Single replacements in a minibinder against Cx9C motif-containing protein 4

The target was the mitochondrial Cx9C motif-containing protein 4 from Hypocreomycetidae.

Target sequence: MDWRKGQKEDLKVNPPCHPRAFELTDCLTKNGYKEEKCQSVILSLYECCEAFYRSNGESAVSASCPKPDLLRLKLMRLREESCEPASTN

Starting binder sequence: GPERLVNLPFIKEAAAEAARLLVEQPGVVVEFDGPRYRLTLRFLRLDDHPFLEVKAFDKRTGTERTSLHALDEDEAEPQAGAVIARIISELSQ

Predicted starting complex, target first:
Amino acid sequence: MDWRKGQKEDLKVNPPCHPRAFELTDCLTKNGYKEEKCQSVILSLYECCEAFYRSNGESAVSASCPKPDLLRLKLMRLREESCEPASTN
Amino acid sequence: GPERLVNLPFIKEAAAEAARLLVEQPGVVVEFDGPRYRLTLRFLRLDDHPFLEVKAFDKRTGTERTSLHALDEDEAEPQAGAVIARIISELSQ
Repeated sequence: MDWRKGQKEDLKVNPPCHPRAFELTDCLTKNGYKEEKCQSVILSLYECCEAFYRSNGESAVSASCPKPDLLRLKLMRLREESCEPASTN
Repeated sequence: GPERLVNLPFIKEAAAEAARLLVEQPGVVVEFDGPRYRLTLRFLRLDDHPFLEVKAFDKRTGTERTSLHALDEDEAEPQAGAVIARIISELSQ
């Protein structure tokens, strides 16, 4: 039963992207706060933040979201790490 | 230390000290343990960006609420202190 997650979703209206932030804290808790095991969830939060700023303007504020200039840099790095062909054959 | 969440005149001071410990000491966990709520606070760097994680356990209902607060790099400590003070104030009322 998803009772605790349901309560967090009931709070998602404030701040925007809170459900993604909750999923990230859940991942961290389950993995001993080793962020490298939660990189895809970090990316998911930052993608929600990108959509938030795209819809509401870069002057908008969400407590769960880094500011737009830094967010852009972080998304570039995270997308390169997840999509980069790091192995050279 | 400041384990009671009820004294408004000391809330800002306790929050500021918690923020200082969290930001200056990697991996530290700060708790405020009151009669109804237990707050567990962590400072995190997620993809090298500063966040404050707040877990508030409601002893009366047995439920926990978690929030994650993005901070500005150059204002992380005072911003963390402000978030902590606000949450303590809200839970004390």

All structures and outcomes reported here came from computer modelling, so they are plausible predictions that no measurement has confirmed.

The first variant carried Asp47→Asn in a binder loop, and it was favored by the calculation. Asp47 had hydrogen-bonded through its backbone to the target's Glu35 and Lys74 and rested against Leu78. Asn47 kept these contacts and added a hydrogen bond to the backbone of Lys74. An amide can donate a hydrogen bond where a carboxylate ordinarily cannot, which may explain the gain, as may the removal of a negative charge near Glu35. This variant became the incumbent.

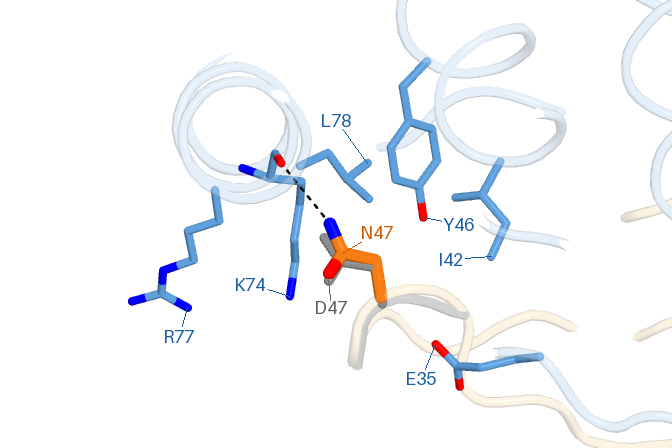
Asp47→Asn among target residues Glu35, Ile42, Tyr46, Lys74, Arg77 and Leu78, with the old side chain in gray, the new one in orange and the target's residues in blue. Throughout, dashed lines are the polar contacts of just the one model drawn; the text goes by what most predictions agree on, which may be fewer bonds.

Lys12→Glu, in the binder's first helix, left predicted affinity essentially unchanged. Neither residue made a lasting contact with the target, so the reversed charge probably lay too far from the interface to matter. Lys12 was kept.

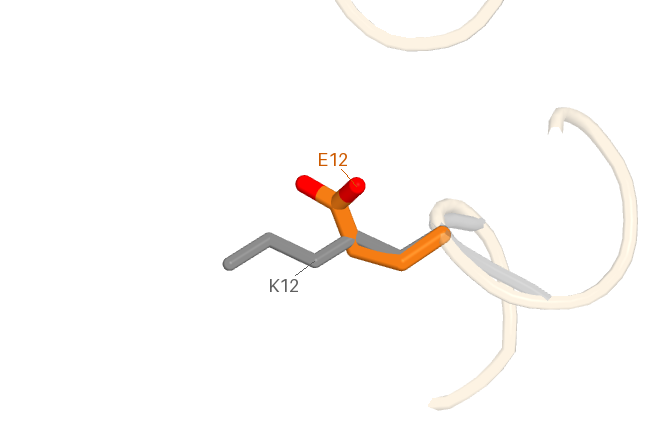
Lys12→Glu, with the old binder laid onto the new pose and no target residue near enough to be drawn.

With His69→Tyr in the binder's fourth strand, predicted affinity rose. His69 had only grazed the target's Ala63, whereas Tyr69 lay against it and hydrogen-bonded to the target's Asp10. The binder's Arg65 also gained a hydrogen bond to the backbone of target Val13, and the binder's Glu90 came into contact with Asp10. The longer, hydroxyl-tipped ring seemed to bridge two target loops and help settle the one near the N-terminus against the binder. The new incumbent carried both Asn47 and Tyr69.

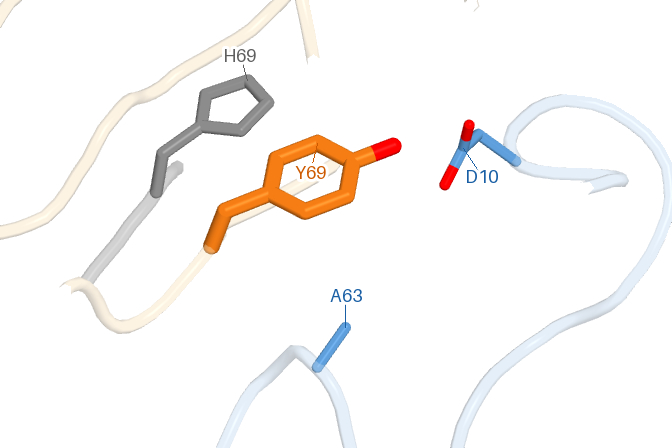
His69→Tyr with target residues Asp10 and Ala63.

The next replacement, Ala70→Gln in the same binder strand, was strongly disfavored by the calculation. Ala70 had formed a backbone-to-backbone hydrogen bond with the target's Ala63 and fitted against Cys65 and Pro66. With glutamine, the model could not place the binder reliably, so there were no new contacts to interpret. Where two backbones approach this closely, there may be little room for a long side chain. The incumbent kept Ala70.

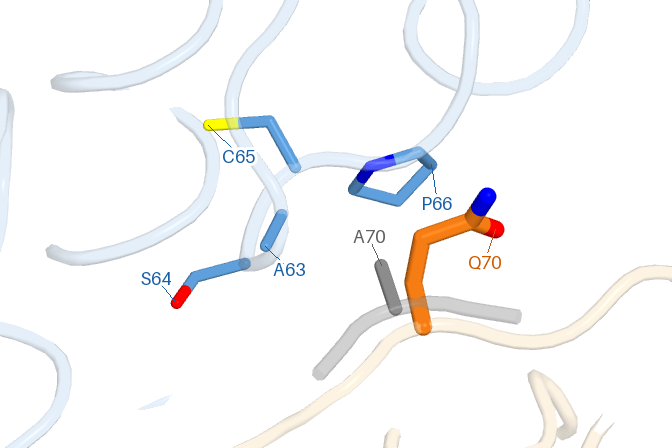
Ala70→Gln with target residues Ala63, Ser64, Cys65 and Pro66.

Phe51→Tyr, in the binder's third strand, was far inferior by the score. Phe51 had nestled against the target's Leu45, Tyr46 and Pro66, a largely nonpolar patch. Tyr51 still touched Tyr46, but it traded the other contacts for Ser64, to whose backbone it hydrogen-bonded. The binder shifted, and its Arg65 lost its hold on target Leu11 and Val13. The hydroxyl apparently could find a partner only at the expense of the ring's fit, and the variant was dropped.

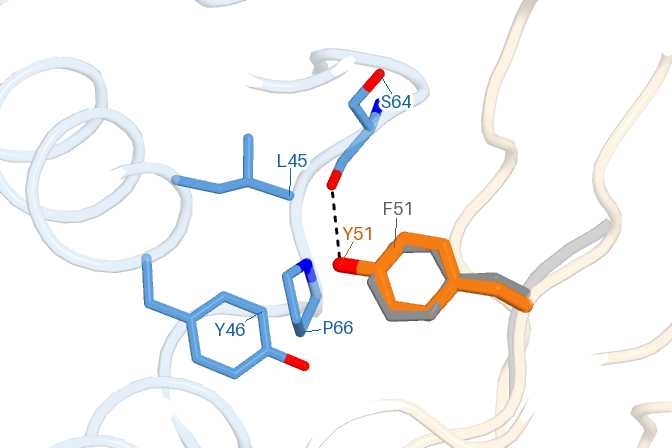
Phe51→Tyr with target residues Leu45, Tyr46, Ser64 and Pro66.

Predicted affinity fell sharply with Leu68→Gln in the binder's fourth strand. Leu68 had covered Ala21, Leu24 and Thr25 on a target helix while its backbone hydrogen-bonded to Ser64. Gln68 retained most of this and formed a hydrogen bond to Thr25, but the pose moved. Contacts were lost between binder Leu46 and target Leu28, binder Glu53 and target Thr25, and binder Arg65 and the backbone of target Leu11. The new hydrogen bond probably did not repay the cost of putting a polar amide on a hydrophobic surface. Leu68 stayed.

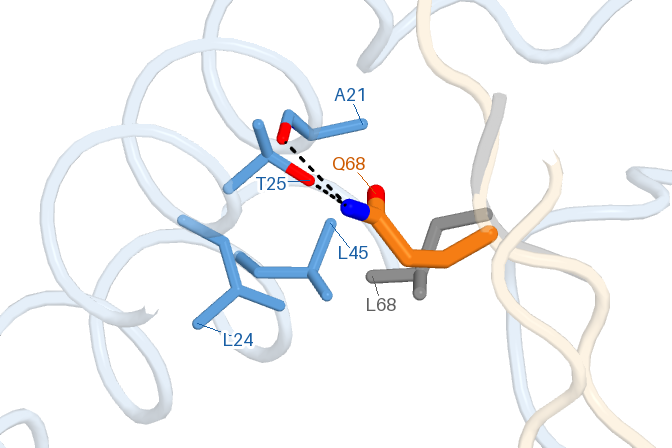
Leu68→Gln with target residues Ala21, Leu24, Thr25 and Leu45.

The variant with Leu46→Tyr in the binder's second strand was heavily disfavored by the calculation. The leucine had sat among the target's Leu24, Leu28 and Ile42, with its backbone hydrogen-bonded to the target's Tyr46. The variant yielded no dependable binding arrangement. A long, rigid ring with a polar tip was plausibly a poor match for this aliphatic site, though the uncertain structure could not confirm that. The incumbent was unchanged.

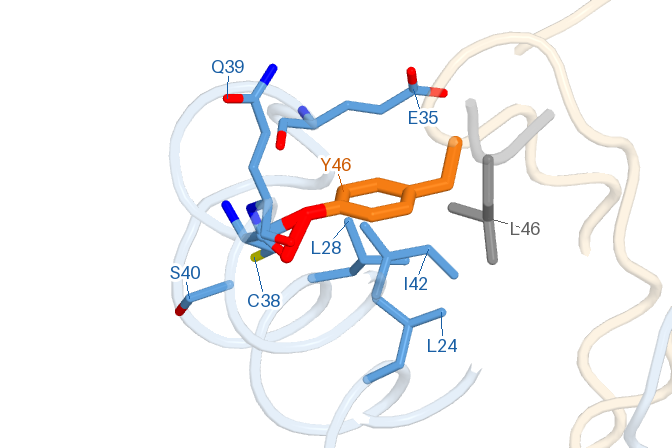
Leu46→Tyr with target residues Leu24, Leu28, Glu35, Cys38, Gln39, Ser40 and Ile42.

Ile87→Val, in the binder's second helix, brought a large fall in predicted affinity. Ile87 had leaned on the target's Asp10 and Leu11, while valine, shorter by one carbon, made no persistent contact. The pose shifted, and the binder's Arg65 lost its hydrogen bonds to target Leu11, Val13 and Asn14. This suggested that isoleucine supported the target loop in a position where the arginine could reach it. Ile87 was retained.

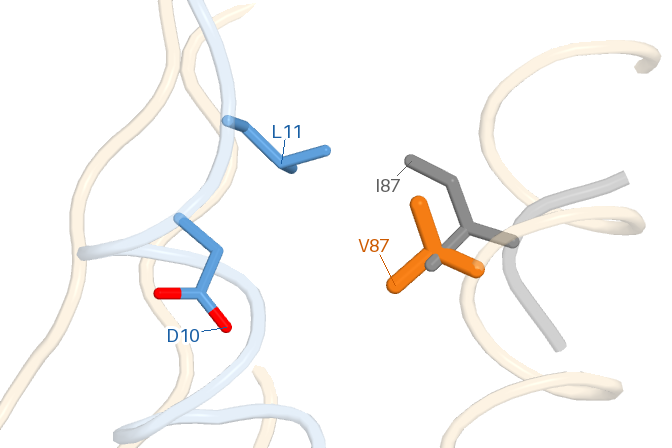
Ile87→Val with target residues Asp10 and Leu11.

For Asp48→Glu in a binder loop, the calculation showed no clear preference. Asp48 had hydrogen-bonded through its backbone to the target's Lys74, and Glu48 only brushed that residue. The charge was conserved, and the weakened contact seemed to contribute little. The incumbent kept Asp48.

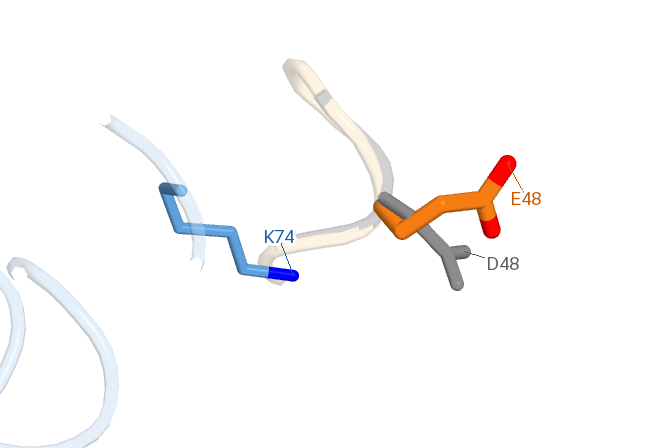
Asp48→Glu with target residue Lys74.

Glu53→Asp, in the binder's third strand, proved much inferior by the score. Glu53 had lain along the target's Thr25 and Tyr33 and hydrogen-bonded to Tyr33. Asp53 preserved the hydrogen bond but lost the packing against both residues. The binder moved, and its Arg65 again lost its hydrogen bonds to the target's N-terminal loop. Since charge and hydrogen bonding to Tyr33 survived, the extra methylene of glutamate was probably what mattered, supplying both reach and contact surface. The replacement was discarded.

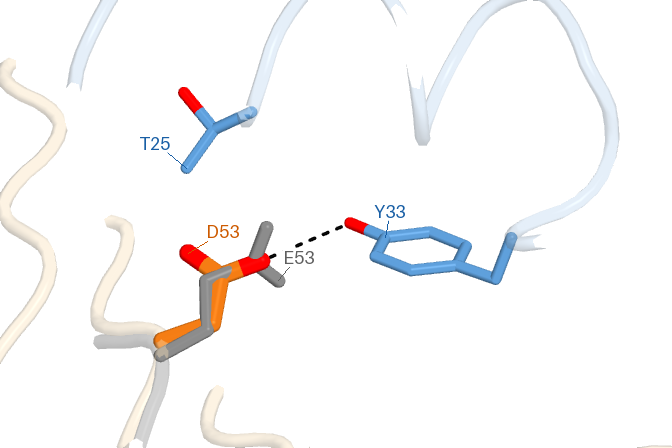
Glu53→Asp with target residues Thr25 and Tyr33.

When the binder's fourth strand received Arg65→Phe, predicted affinity fell. Arg65 had rested on the target's Leu11 and hydrogen-bonded to Asn14 and to the backbones of Leu11 and Val13. Phe65 found no stable contact. The salt bridge from binder Arg86 to target Asp10 also disappeared, as did the hydrogen bond from binder Glu90 to the Asp10 backbone and the contact between binder Leu46 and target Ile42. A guanidinium group can donate hydrogen bonds to the exposed carbonyls of a loop, a role that a phenyl ring presumably could not fill. Arg65 remained.

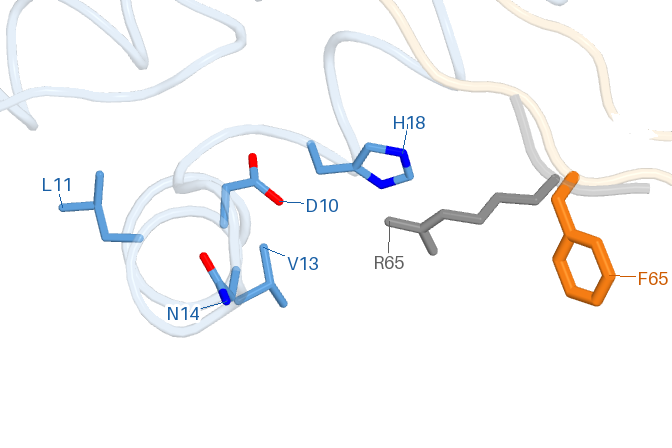
Arg65→Phe with target residues Asp10, Leu11, Val13, Asn14 and His18.

The calculation strongly disfavored Tyr69→Leu in the binder's fourth strand. Leucine still lay against the target's Ala63, as tyrosine had, but it could not hydrogen-bond to Asp10. In the shifted pose, binder Asn47 gained a hydrogen bond to target Gln39 and lost the one to the Lys74 backbone. Binder Phe51 also parted from target Pro66, and binder Lys55 from target Thr29. Taken with the earlier histidine, this implied that covering Ala63 was not enough and that the position benefited from a donor long enough to reach Asp10. Tyr69 stayed in the incumbent.

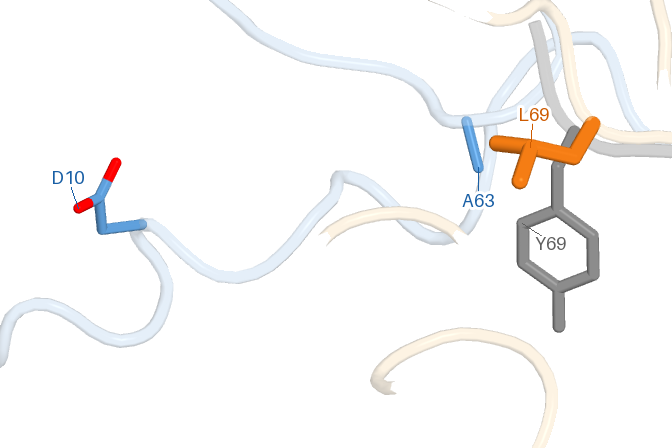
Tyr69→Leu with target residues Asp10 and Ala63.

Ala70→Leu in the binder lowered predicted affinity steeply. Alanine's close fit against target Ala63, Cys65 and Pro66 gave way to a complex too uncertain to interpret. Because nonpolar leucine fared as poorly as polar glutamine, size looked a likelier cause than polarity. The variant was set aside.

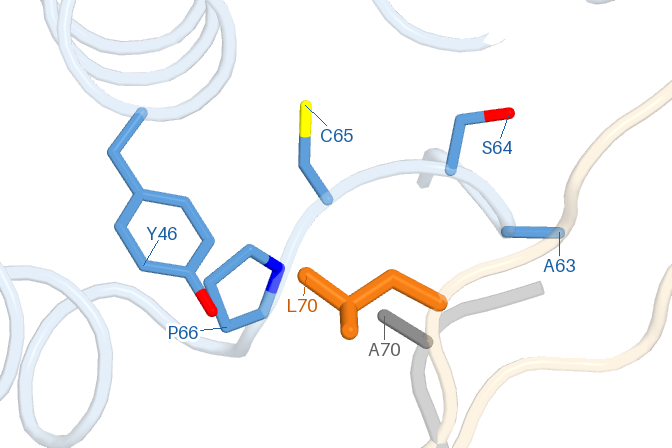
Ala70→Leu with target residues Tyr46, Ala63, Ser64, Cys65 and Pro66.

At the same binder position, Ala70→Glu was far inferior by the score. Glu70 kept alanine's contacts with target Ala63, Cys65 and Pro66, and it added a contact with Ser64 and a salt bridge to Lys67. However, the binder was displaced: its Phe51 came away from target Leu45 and Pro66, and its Arg65 lost the hydrogen bond to the Leu11 backbone. Making room for the larger side chain apparently cost more than the salt bridge returned, consistent with the other replacements here. Ala70 was kept.

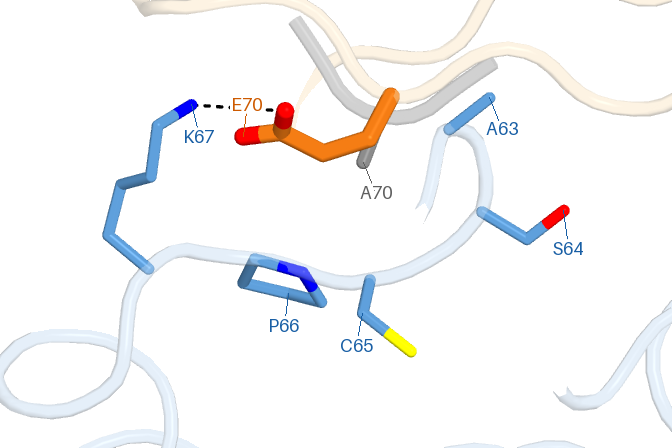
Ala70→Glu with target residues Ala63, Ser64, Cys65, Pro66 and Lys67.

Predicted affinity held about level with Asp72→Leu in a binder loop. Asp72 had touched the target's Lys67 and formed a salt bridge with it. Leu72 gave up the salt bridge but stayed against Lys67 and met the target's Trp3, which also picked up a hydrogen bond from binder Glu75 and contacts with binder Pro78 and Ala82. The gains and the loss may have cancelled, or neither may have counted for much. The incumbent retained Asp72.

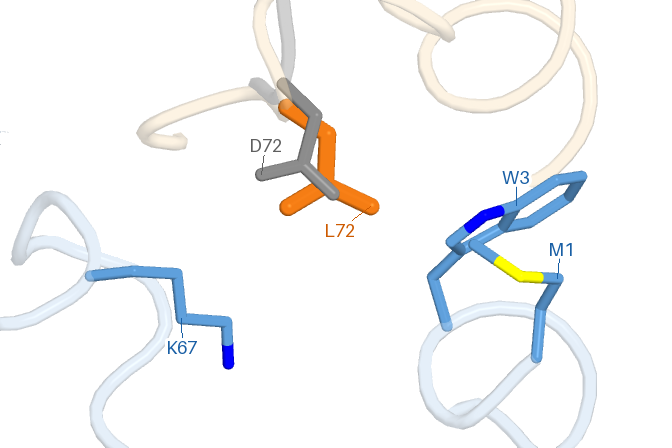
Asp72→Leu with target residues Met1, Trp3 and Lys67.

Arg42→Lys, in the binder's second strand, was disfavored by the calculation. Arg42 had both lain against the target's Tyr33 and hydrogen-bonded to it, whereas Lys42 only lay against it. Binder Glu90 also lost its packing against target Asp10, for no evident local reason. With the positive charge conserved, the difference probably came from the reach and hydrogen-bonding geometry of the guanidinium group. Arg42 was kept.

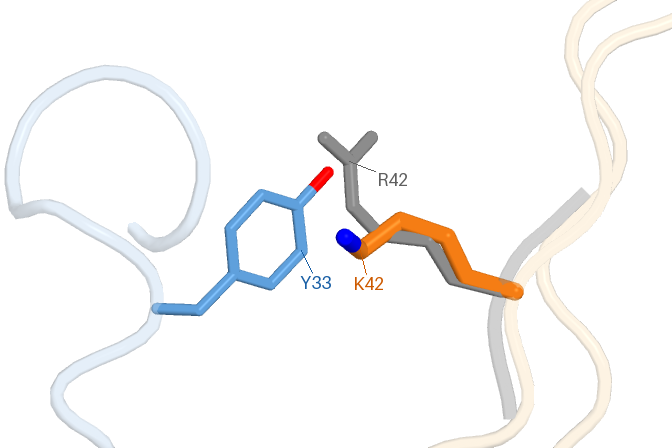
Arg42→Lys with target residue Tyr33.

With Arg65→Ser in the binder's fourth strand, predicted affinity fell a long way. Serine maintained none of the arginine's contacts with target Leu11, Val13 and Asn14, and binder Glu90 lost its hydrogen bond to the backbone of target Asp10. Serine can donate a hydrogen bond but was presumably too short to reach the loop. Together with the phenylalanine variant, this suggested that the position needed both length and donor groups. The replacement was not adopted.

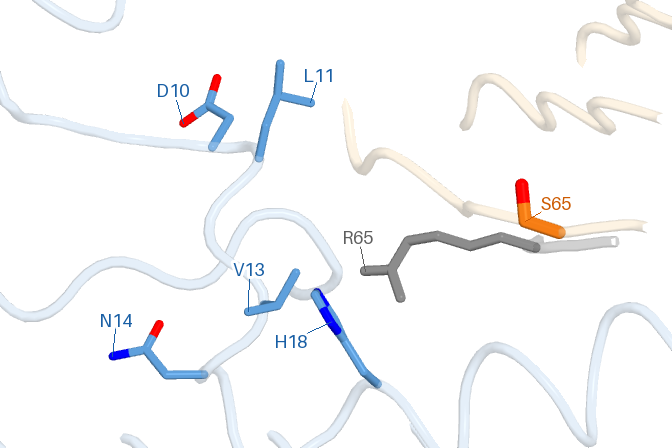
Arg65→Ser with target residues Asp10, Leu11, Val13, Asn14 and His18.

The best design overall was the incumbent carrying Asp47→Asn and His69→Tyr. It was far superior to the starting binder by the score, and its interface was modelled with confidence.

Final binder sequence: GPERLVNLPFIKEAAAEAARLLVEQPGVVVEFDGPRYRLTLRFLRLNDHPFLEVKAFDKRTGTERTSLYALDEDEAEPQAGAVIARIISELSQ

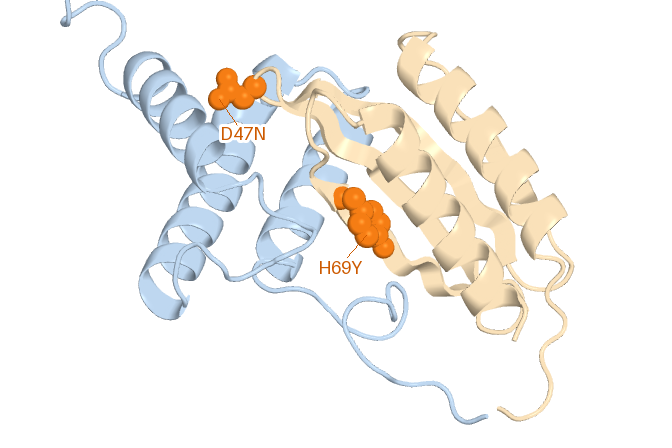
The whole final complex, with the target in pale blue, the binder in pale orange and the side chains that differ from the start as orange spheres.

For this target, the predictions favored a closely fitted, nonpolar center on the binder's strands. That meant leucine at binder position 46 against target Leu24, Leu28 and Ile42, leucine at 68 against Ala21, Leu24 and Thr25, and phenylalanine at 51 against Leu45, Tyr46 and Pro66. At binder position 70, where the backbone paired with target Ala63, they favored the small alanine over every larger residue tried.

Around that center, the predictions favored side chains with enough reach and suitable hydrogen-bonding groups. The target's loop from Asp10 to Asn14 was best held by binder Arg65 and Tyr69, with Ile87 providing nonpolar support. Target Tyr33 was best served by binder Arg42 and Glu53, and the backbone of target Lys74 by the amide of binder Asn47. Binder positions 12, 48 and 72 each tolerated the one replacement tried. The changes to avoid, by these predictions, were added bulk or polarity in the center and shorter side chains at the contacts with Tyr33 and the N-terminal loop. A new hydrogen bond or salt bridge did not raise predicted affinity when the binder was also pushed out of its pose.